Designing a minibinder against a MADF domain-containing protein from Arctia plantaginis

Target sequence: MNEELLISLVQKYRELYDLGDPRYHDEQRRMNIWQEIAQILNETPANCKERWKRIRDNYRRAKKLRVTKSGQAATNIKPIRFDKELSFLSPFICNEHNKI

Starting binder sequence: SLFYRMMEFLQGIEDPADSAINKQRRPVERQLRALRAQGQGPDSPGSRALQRRLRALDRLQRRVNRALSAARKAPFDLRDALQ

Backbone model:
Amino acid sequence: MNEELLISLVQKYRELYDLGDPRYHDEQRRMNIWQEIAQILNETPANCKERWKRIRDNYRRAKKLRVTKSGQAATNIKPIRFDKELSFLSPFICNEHNKI
Amino acid sequence: SLFYRMMEFLQGIEDPADSAINKQRRPVERQLRALRAQGQGPDSPGSRALQRRLRALDRLQRRVNRALSAARKAPFDLRDALQ
């Protein structure tokens, strides 16, 4: 499937990635969103959701790896896949612990 | 914060549950495609059995989704009650 288009479609719906969004717990709303995304991509909602989770988790892992490496050993770190397209996620994946 | 810990805990339940259901769904979908490639129509006994399996998995997914939606309201209700 077109992963760049998937990312752009997910970005439109804060309910899919912001745990604090008031509509985050609204499963019917989330299901309707995934059905719309799936129709645009000509895929099943389950496949779209699974692919998105894989993309999100890979990005989270890649960001976490960059935070833990010292600069002196990190001269040849590969670019993060979809880093520009996924930049909207940064506020939601960087602070997994010790929130005030 | 308690709110975000509760929400993250529920996400930690949802992702494995979705994965477990999808692990059951994918081979059924592959088998249905294989039957079609062999010339079996959608009304063949094998195709109907596989479609029944997919419908059962869809029902399970909806029940899981409904339960998680109900559980997700509690963190919001608690936060609102403490304000």

All structures and binding outcomes described here are computed predictions, not measurements.

1. Does the R26Q variant bind more or less avidly than the reference, meaning the best design so far, here the starting binder? More avidly, in the prediction. On the binder's first helix, R26 forms a salt bridge with the target's E50, whereas glutamine hydrogen-bonds to the target's N47. These contacts do not explain why trading a charge pair for a neutral bond should help. R26Q is carried forward.

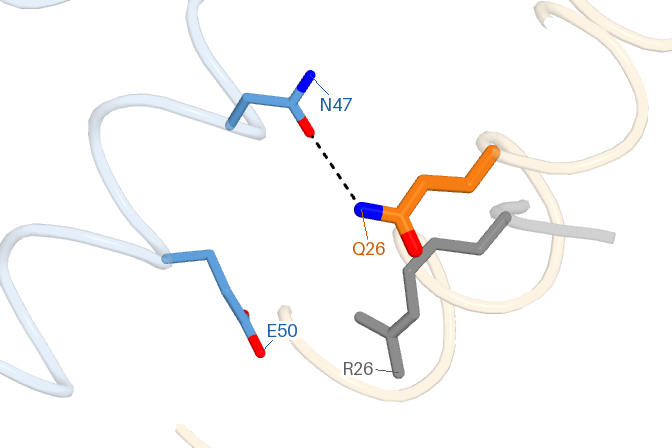
R26Q beside the target's N47 and E50, with the old side chain in gray, the new one in orange and target residues in blue. These views use one predicted model apiece and draw its polar contacts as dashes; the text follows the consensus of the predictions, so the two can differ.

2. Does R5Y/E14N make the binder stick better? No, predicted binding is far worse, and no reliable complex emerges. Both positions lie on the first helix. R5 only grazes the target's I100, but E14 forms salt bridges with the target's R30 and K49, which neutral asparagine cannot keep. That loss is a plausible cause, though this step cannot separate the two substitutions. Both are dropped.

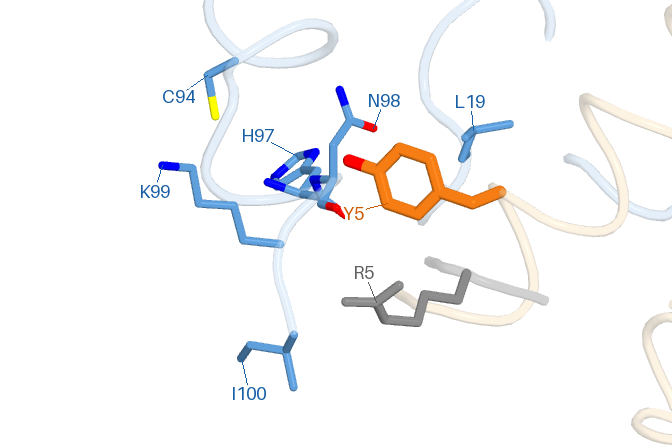
R5Y overlaid on the reference pose, near the target's L19, H97, N98 and I100.

3. Should Y4F/R79K go into an affinity-maturation round? No; it is predicted to undermine binding severely, leaving the binder's placement uncertain. Y4, on the first helix, rests against the target's L19, and R79, on the second, just reaches the target's G20. Removing a hydroxyl and swapping one positive side chain for another look conservative, and the contacts do not account for so large a loss. The reference stays.

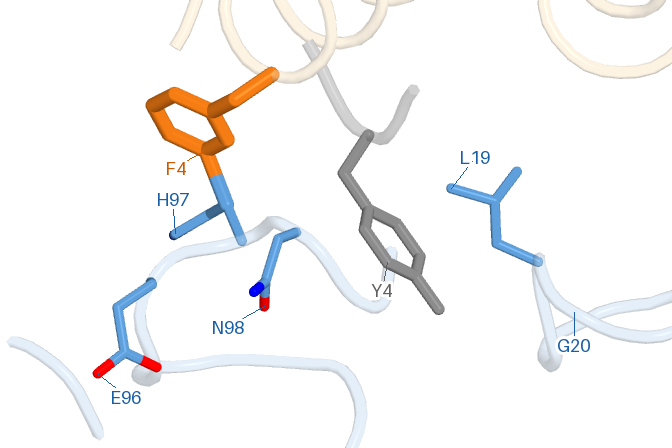
Y4F with the target's L19, G20, H97 and N98.

4. Does S1D favour binding or disfavour it? Neither, the prediction suggests. Serine at the binder's N-terminus brushes the target's E96 and K99, and aspartate brushes the target's H97 instead. With such light contact either way, the added charge probably has little to act on. The substitution is not kept here.

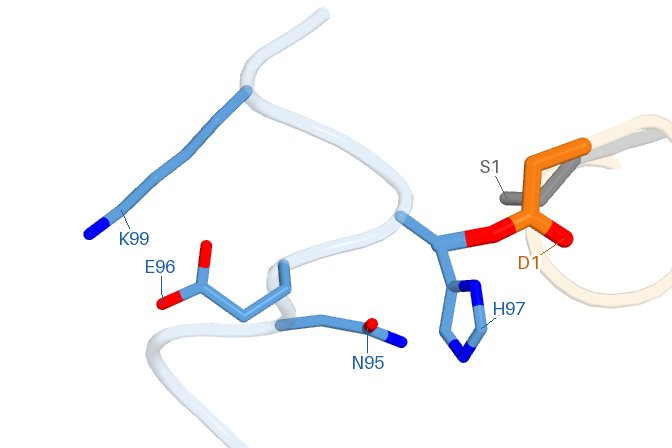
S1D near the target's E96, H97 and K99.

5. What happens to binding if N22Y is introduced? Predicted binding decreases sharply, and the variant has no dependable docking position. N22, on the first helix, sits at the fringe of the target's A46, N47 and E50. Tyrosine is much longer and bulkier than asparagine, so it may not fit against this part of the target. N22 stays.

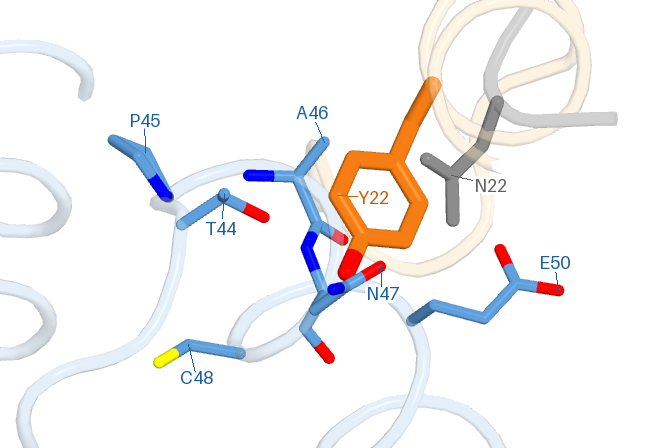
N22Y overlaid on the reference pose, facing the target's A46, N47 and E50.

6. Does the R25E variant bind more or less avidly than the reference? Far less avidly, by prediction, with no trustworthy arrangement of the two proteins. R25, on the first helix, makes only glancing contact with the target's A46, too little to explain the result. Reversing the charge might be unwelcome near the target's acidic E50, but that is conjecture. The arginine is retained.

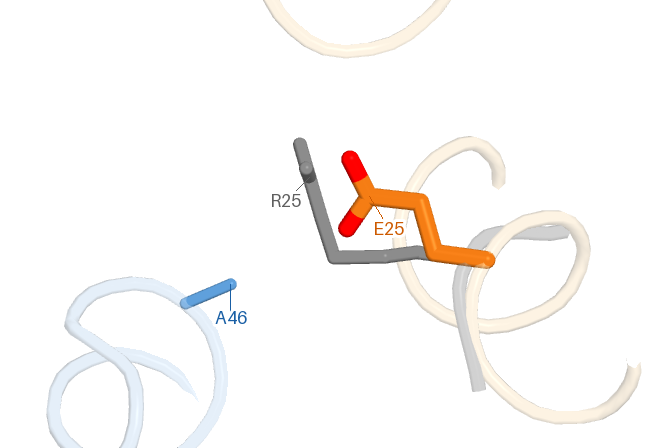
R25E overlaid on the reference pose, beside the target's A46.

7. Does E8R/Q11E help the binder hold the target? No, modelled binding becomes much worse and the complex is no longer well defined. On the first helix, E8 skims the target's L19 and H97, while Q11 hydrogen-bonds to the target's Y24. Glutamate lacks glutamine's hydrogen-bond donor, and arginine at position 8 might be repelled by the target's R60. Either could contribute, and neither substitution is kept.

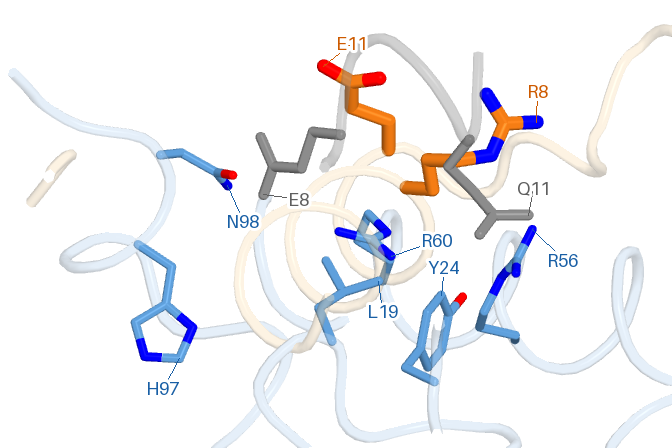
E8R/Q11E overlaid on the reference pose, with the target's L19, Y24, R56 and R60.

8. Does R5A belong in an affinity-maturation round? No; it is expected to weaken binding. The binder's R5 has a faint contact with the target's I100, and the short alanine has no lasting contact at all. So small a change in contact hardly explains a clear decline, and the arginine may contribute in some less direct way. The reference is unchanged.

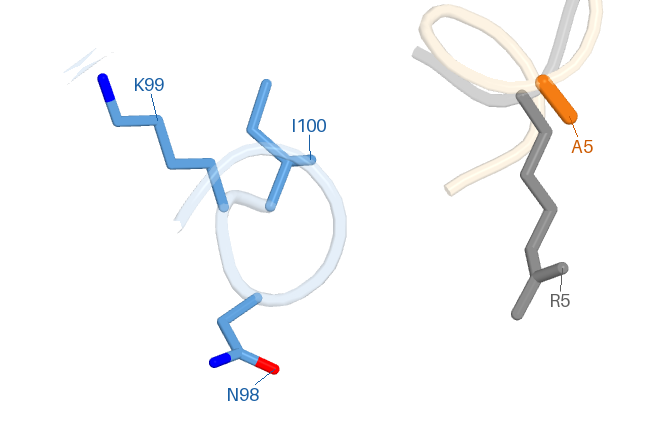
R5A near the target's N98, K99 and I100.

9. Does R5L favour binding or disfavour it? It strongly disfavours predicted binding, and no convincing complex forms. Leucine might seem a natural partner for the target's hydrophobic I100, which R5 only grazes, yet it fares worse than alanine did. Every replacement so far at this position removes a positive charge, so that charge may matter, although the contacts show no partner for it. R5 stays.

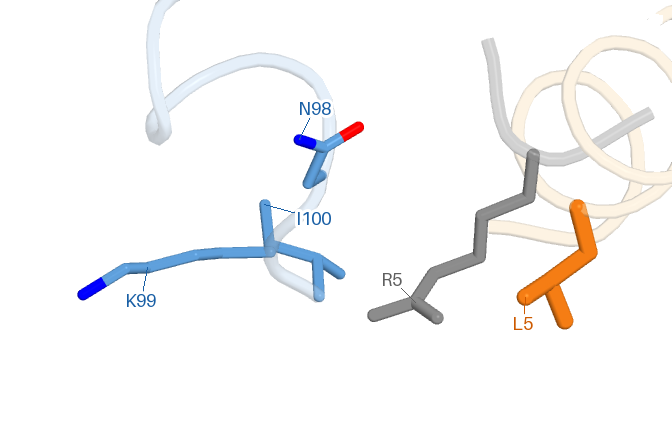
R5L overlaid on the reference pose, near the target's N98, K99 and I100.

10. What happens to binding with S1D/Q26R/R72Y? Predicted binding increases greatly. On the second helix, R72 lies against the target's Y24 and H25, but also close to the positive charge of the target's R30. Tyrosine keeps the packing and removes the likely repulsion. The restored R26 both hydrogen-bonds to the target's N47 and pairs with E50, while D1 only brushes the target's H97 and N98. Since S1D alone was neutral and step 1 favoured glutamine at 26, R72Y is the likeliest source of the gain, though it is not tested alone. All three substitutions enter the reference.

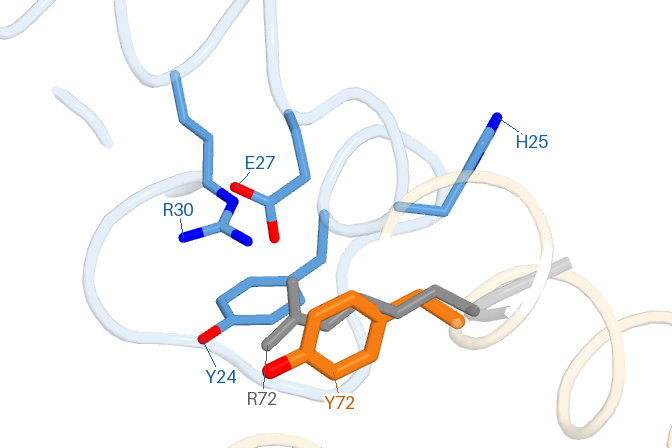
R72Y with the target's Y24, H25, E27 and R30.

11. Does the N22H/L68H variant bind more or less avidly than the reference? About equally avidly, as modelled. H22 packs against the target's A46 and E50 and hydrogen-bonds to N47, so a ring smaller than tyrosine's seems to fit. Position 68, on the second helix, makes no persistent contact with either side chain. The binder gains hydrogen bonds from S19 to the target's E50 and from the D15 backbone to the target's K53, but D15 and R26 lose their salt bridges to K53 and E50. Gains and losses may cancel, and the pair is not kept.

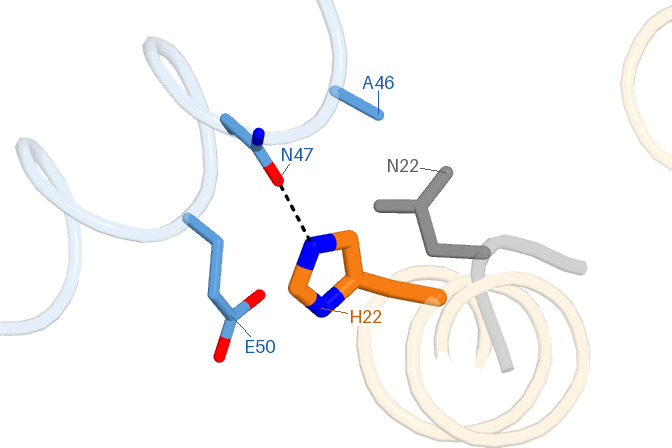
N22H beside the target's A46, N47 and E50.

12. Does E14N on its own make the binder stick better? No, computed binding is far worse, with no reliable placement on the target. Although the binder's E14 lies near the target's negative E27, it bridges the target's positive R30 and K49. Asparagine is shorter and uncharged, so the result suggests that these bridges outweigh any repulsion. This substitution could also have sufficed to cause the loss in step 2. E14 stays.

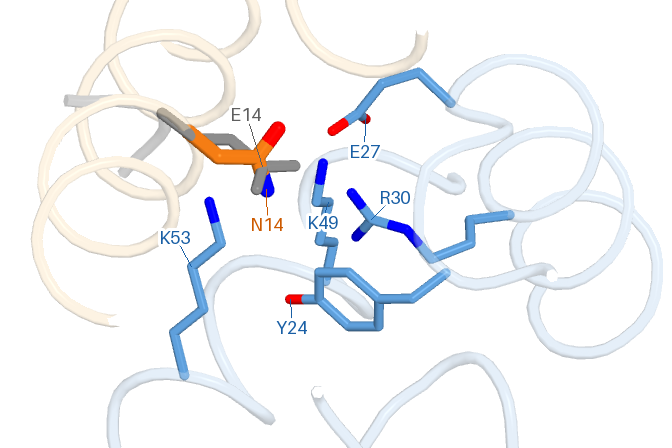
E14N overlaid on the reference pose, among the target's E27, R30, K49 and K53.

13. Should Y4F alone go into an affinity-maturation round? It is optional; predicted binding seems unaffected. Phenylalanine lies against the target's L19 and G20 just as tyrosine does, and the binder's S69 picks up contact with the target's E27. The ring appears to do the work, with the hydroxyl dispensable. This casts suspicion on R79K in step 3, although the reference has changed since then. Y4 is retained.

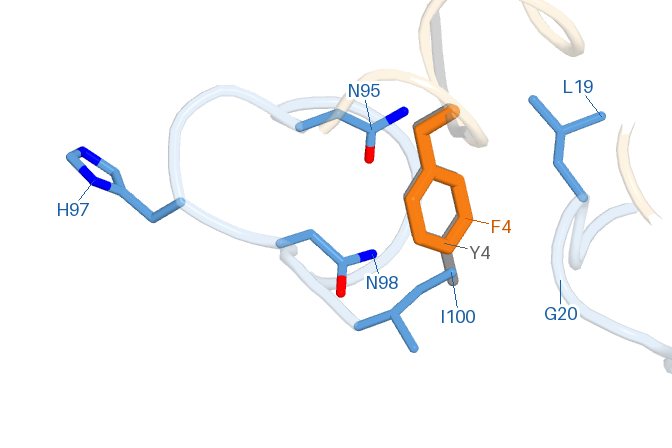
Y4F with the target's L19, G20, H97 and I100.

14. Does E8M/R26Q/Y72M favour binding or disfavour it? It heavily disfavours it in the prediction, which finds no settled binding position. In the reference, E8 skims the target's L19 and N95, R26 engages the target's N47 and E50, and Y72 packs against the target's Y24 and H25. Glutamine at 26 was acceptable earlier, so replacing the flat ring at 72 with flexible methionine is a reasonable suspect. The three effects cannot be separated, and none of the substitutions is kept.

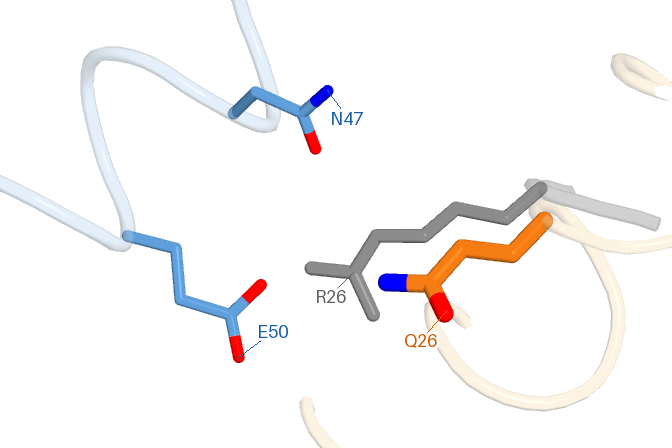
R26Q overlaid on the reference pose, beside the target's N47 and E50.

15. What happens to binding when L68K is introduced? Predicted binding drops steeply, and the complex becomes uncertain. The binder's L68 has no persistent target contact in the reference, so no lost contact explains this. Histidine was tolerated here alongside N22H, which suggests that lysine's full positive charge may be the difficulty, perhaps because the target's K49 is nearby. L68 stays.

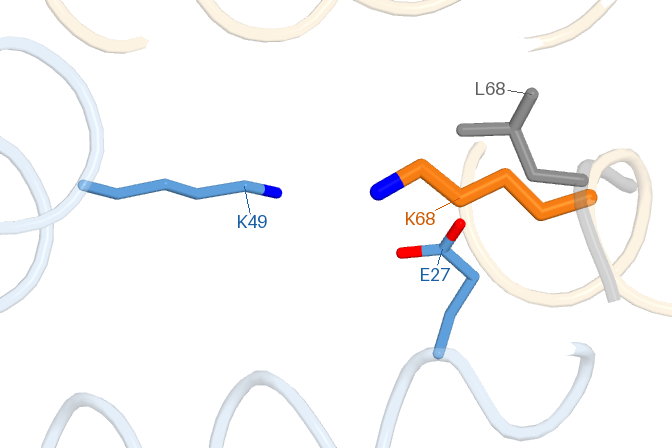
L68K overlaid on the reference pose, near the target's E27 and K49.

16. Does Y4F/P42G/Y72F make the binder stick better? No, it makes modelled binding much worse, and no credible complex remains. Y4F, against the target's L19 and G20, was neutral by itself, which points to the other two substitutions or to the combination. P42 lies in a binder loop without steady target contact, where glycine could loosen the fold. Y72F removes a hydroxyl beside the target's Y24 and H25, though the contacts show no bond from that group. The cause is unresolved, and the reference stands.

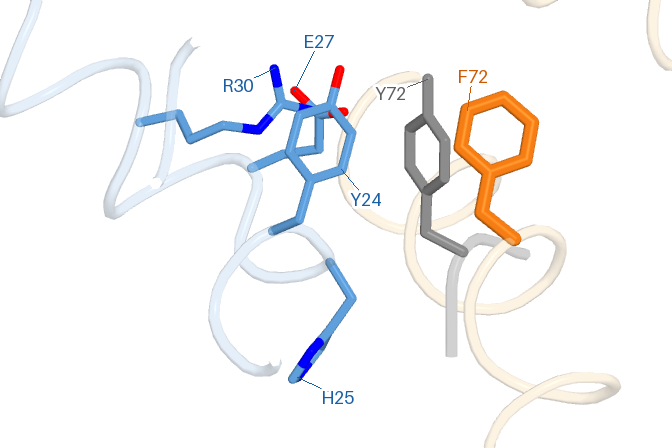
Y72F overlaid on the reference pose, with the target's Y24, H25, E27 and R30.

17. Does the E8L/P16L variant bind more or less avidly than the reference? More avidly, according to the prediction. E8 only skims the target's L19 and N95, whereas leucine packs against L19, a better chemical match for that hydrophobic side chain. Position 16 has no steady target contact before or after, but replacing a proline could stabilise the first helix. The binder's Q11 and S69 gain packing against the target's R56 and E27 respectively, while its Y4 loses contact with G20. Either substitution may be responsible, and both are kept.

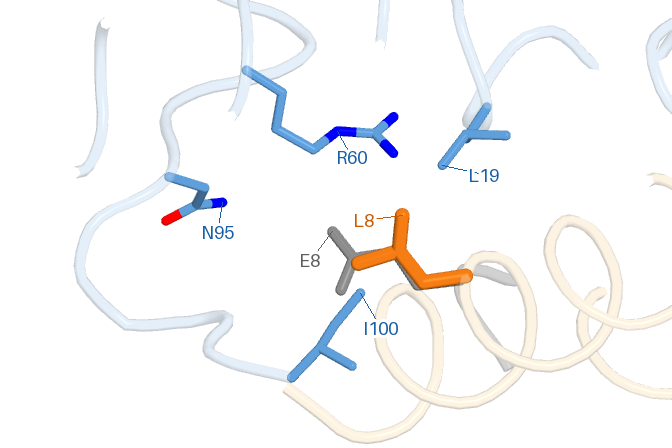
E8L with the target's L19, R60, N95 and I100.

The design from step 17 is the best overall. It differs from the starting binder by S1D/E8L/P16L/R72Y, and it is predicted to bind far better, with a confidently modelled interface.

Final binder sequence: DLFYRMMLFLQGIEDLADSAINKQRRPVERQLRALRAQGQGPDSPGSRALQRRLRALDRLQRRVNRALSAAYKAPFDLRDALQ

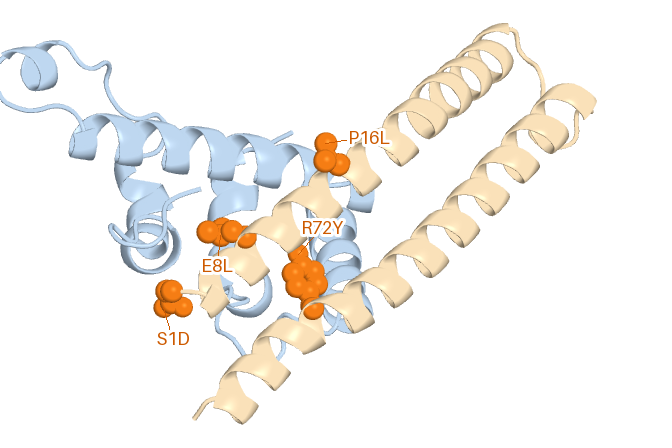
The whole final complex, with the target in pale blue, the binder in pale orange and the side chains that differ from the start as orange spheres.

For this target, the predictions favour hydrophobic and aromatic side chains over the loop from L19 to H25. The binder's Y4, M7 and L8 gather around the target's L19, and its F3 and F76 cover the target's G20. Either tyrosine or phenylalanine can serve at binder position 4. The best design has tyrosine at 72, against the target's Y24 and H25, where arginine puts a like charge near the target's R30. The binder's K73 and S69 also contact H25, and its L68 and S69 rest against the target's E27.

Opposite the target's basic helical surface, the predictions favour acidic side chains. The binder's E14 pairs with R30 and K49, its D15 with K53 and R56, and its D18 with K49 and K53; only E14 is tested directly. Alongside them, the binder's Q11 hydrogen-bonds to the target's Y24 and R60. At binder position 26, arginine pairs with the target's E50 in the best design, though glutamine also served earlier.

The predictions argue against neutralising the binder's E14, replacing its R5 with alanine or leucine, reversing the charge at 25, or placing tyrosine at 22 or lysine at 68. Several of these positions have little or no contact with the target, so being peripheral does not make a residue safe to change. Substitutions at 11 and 79, and methionine or phenylalanine at 72, call for caution on weaker evidence, because they appear only in combinations that lose predicted binding.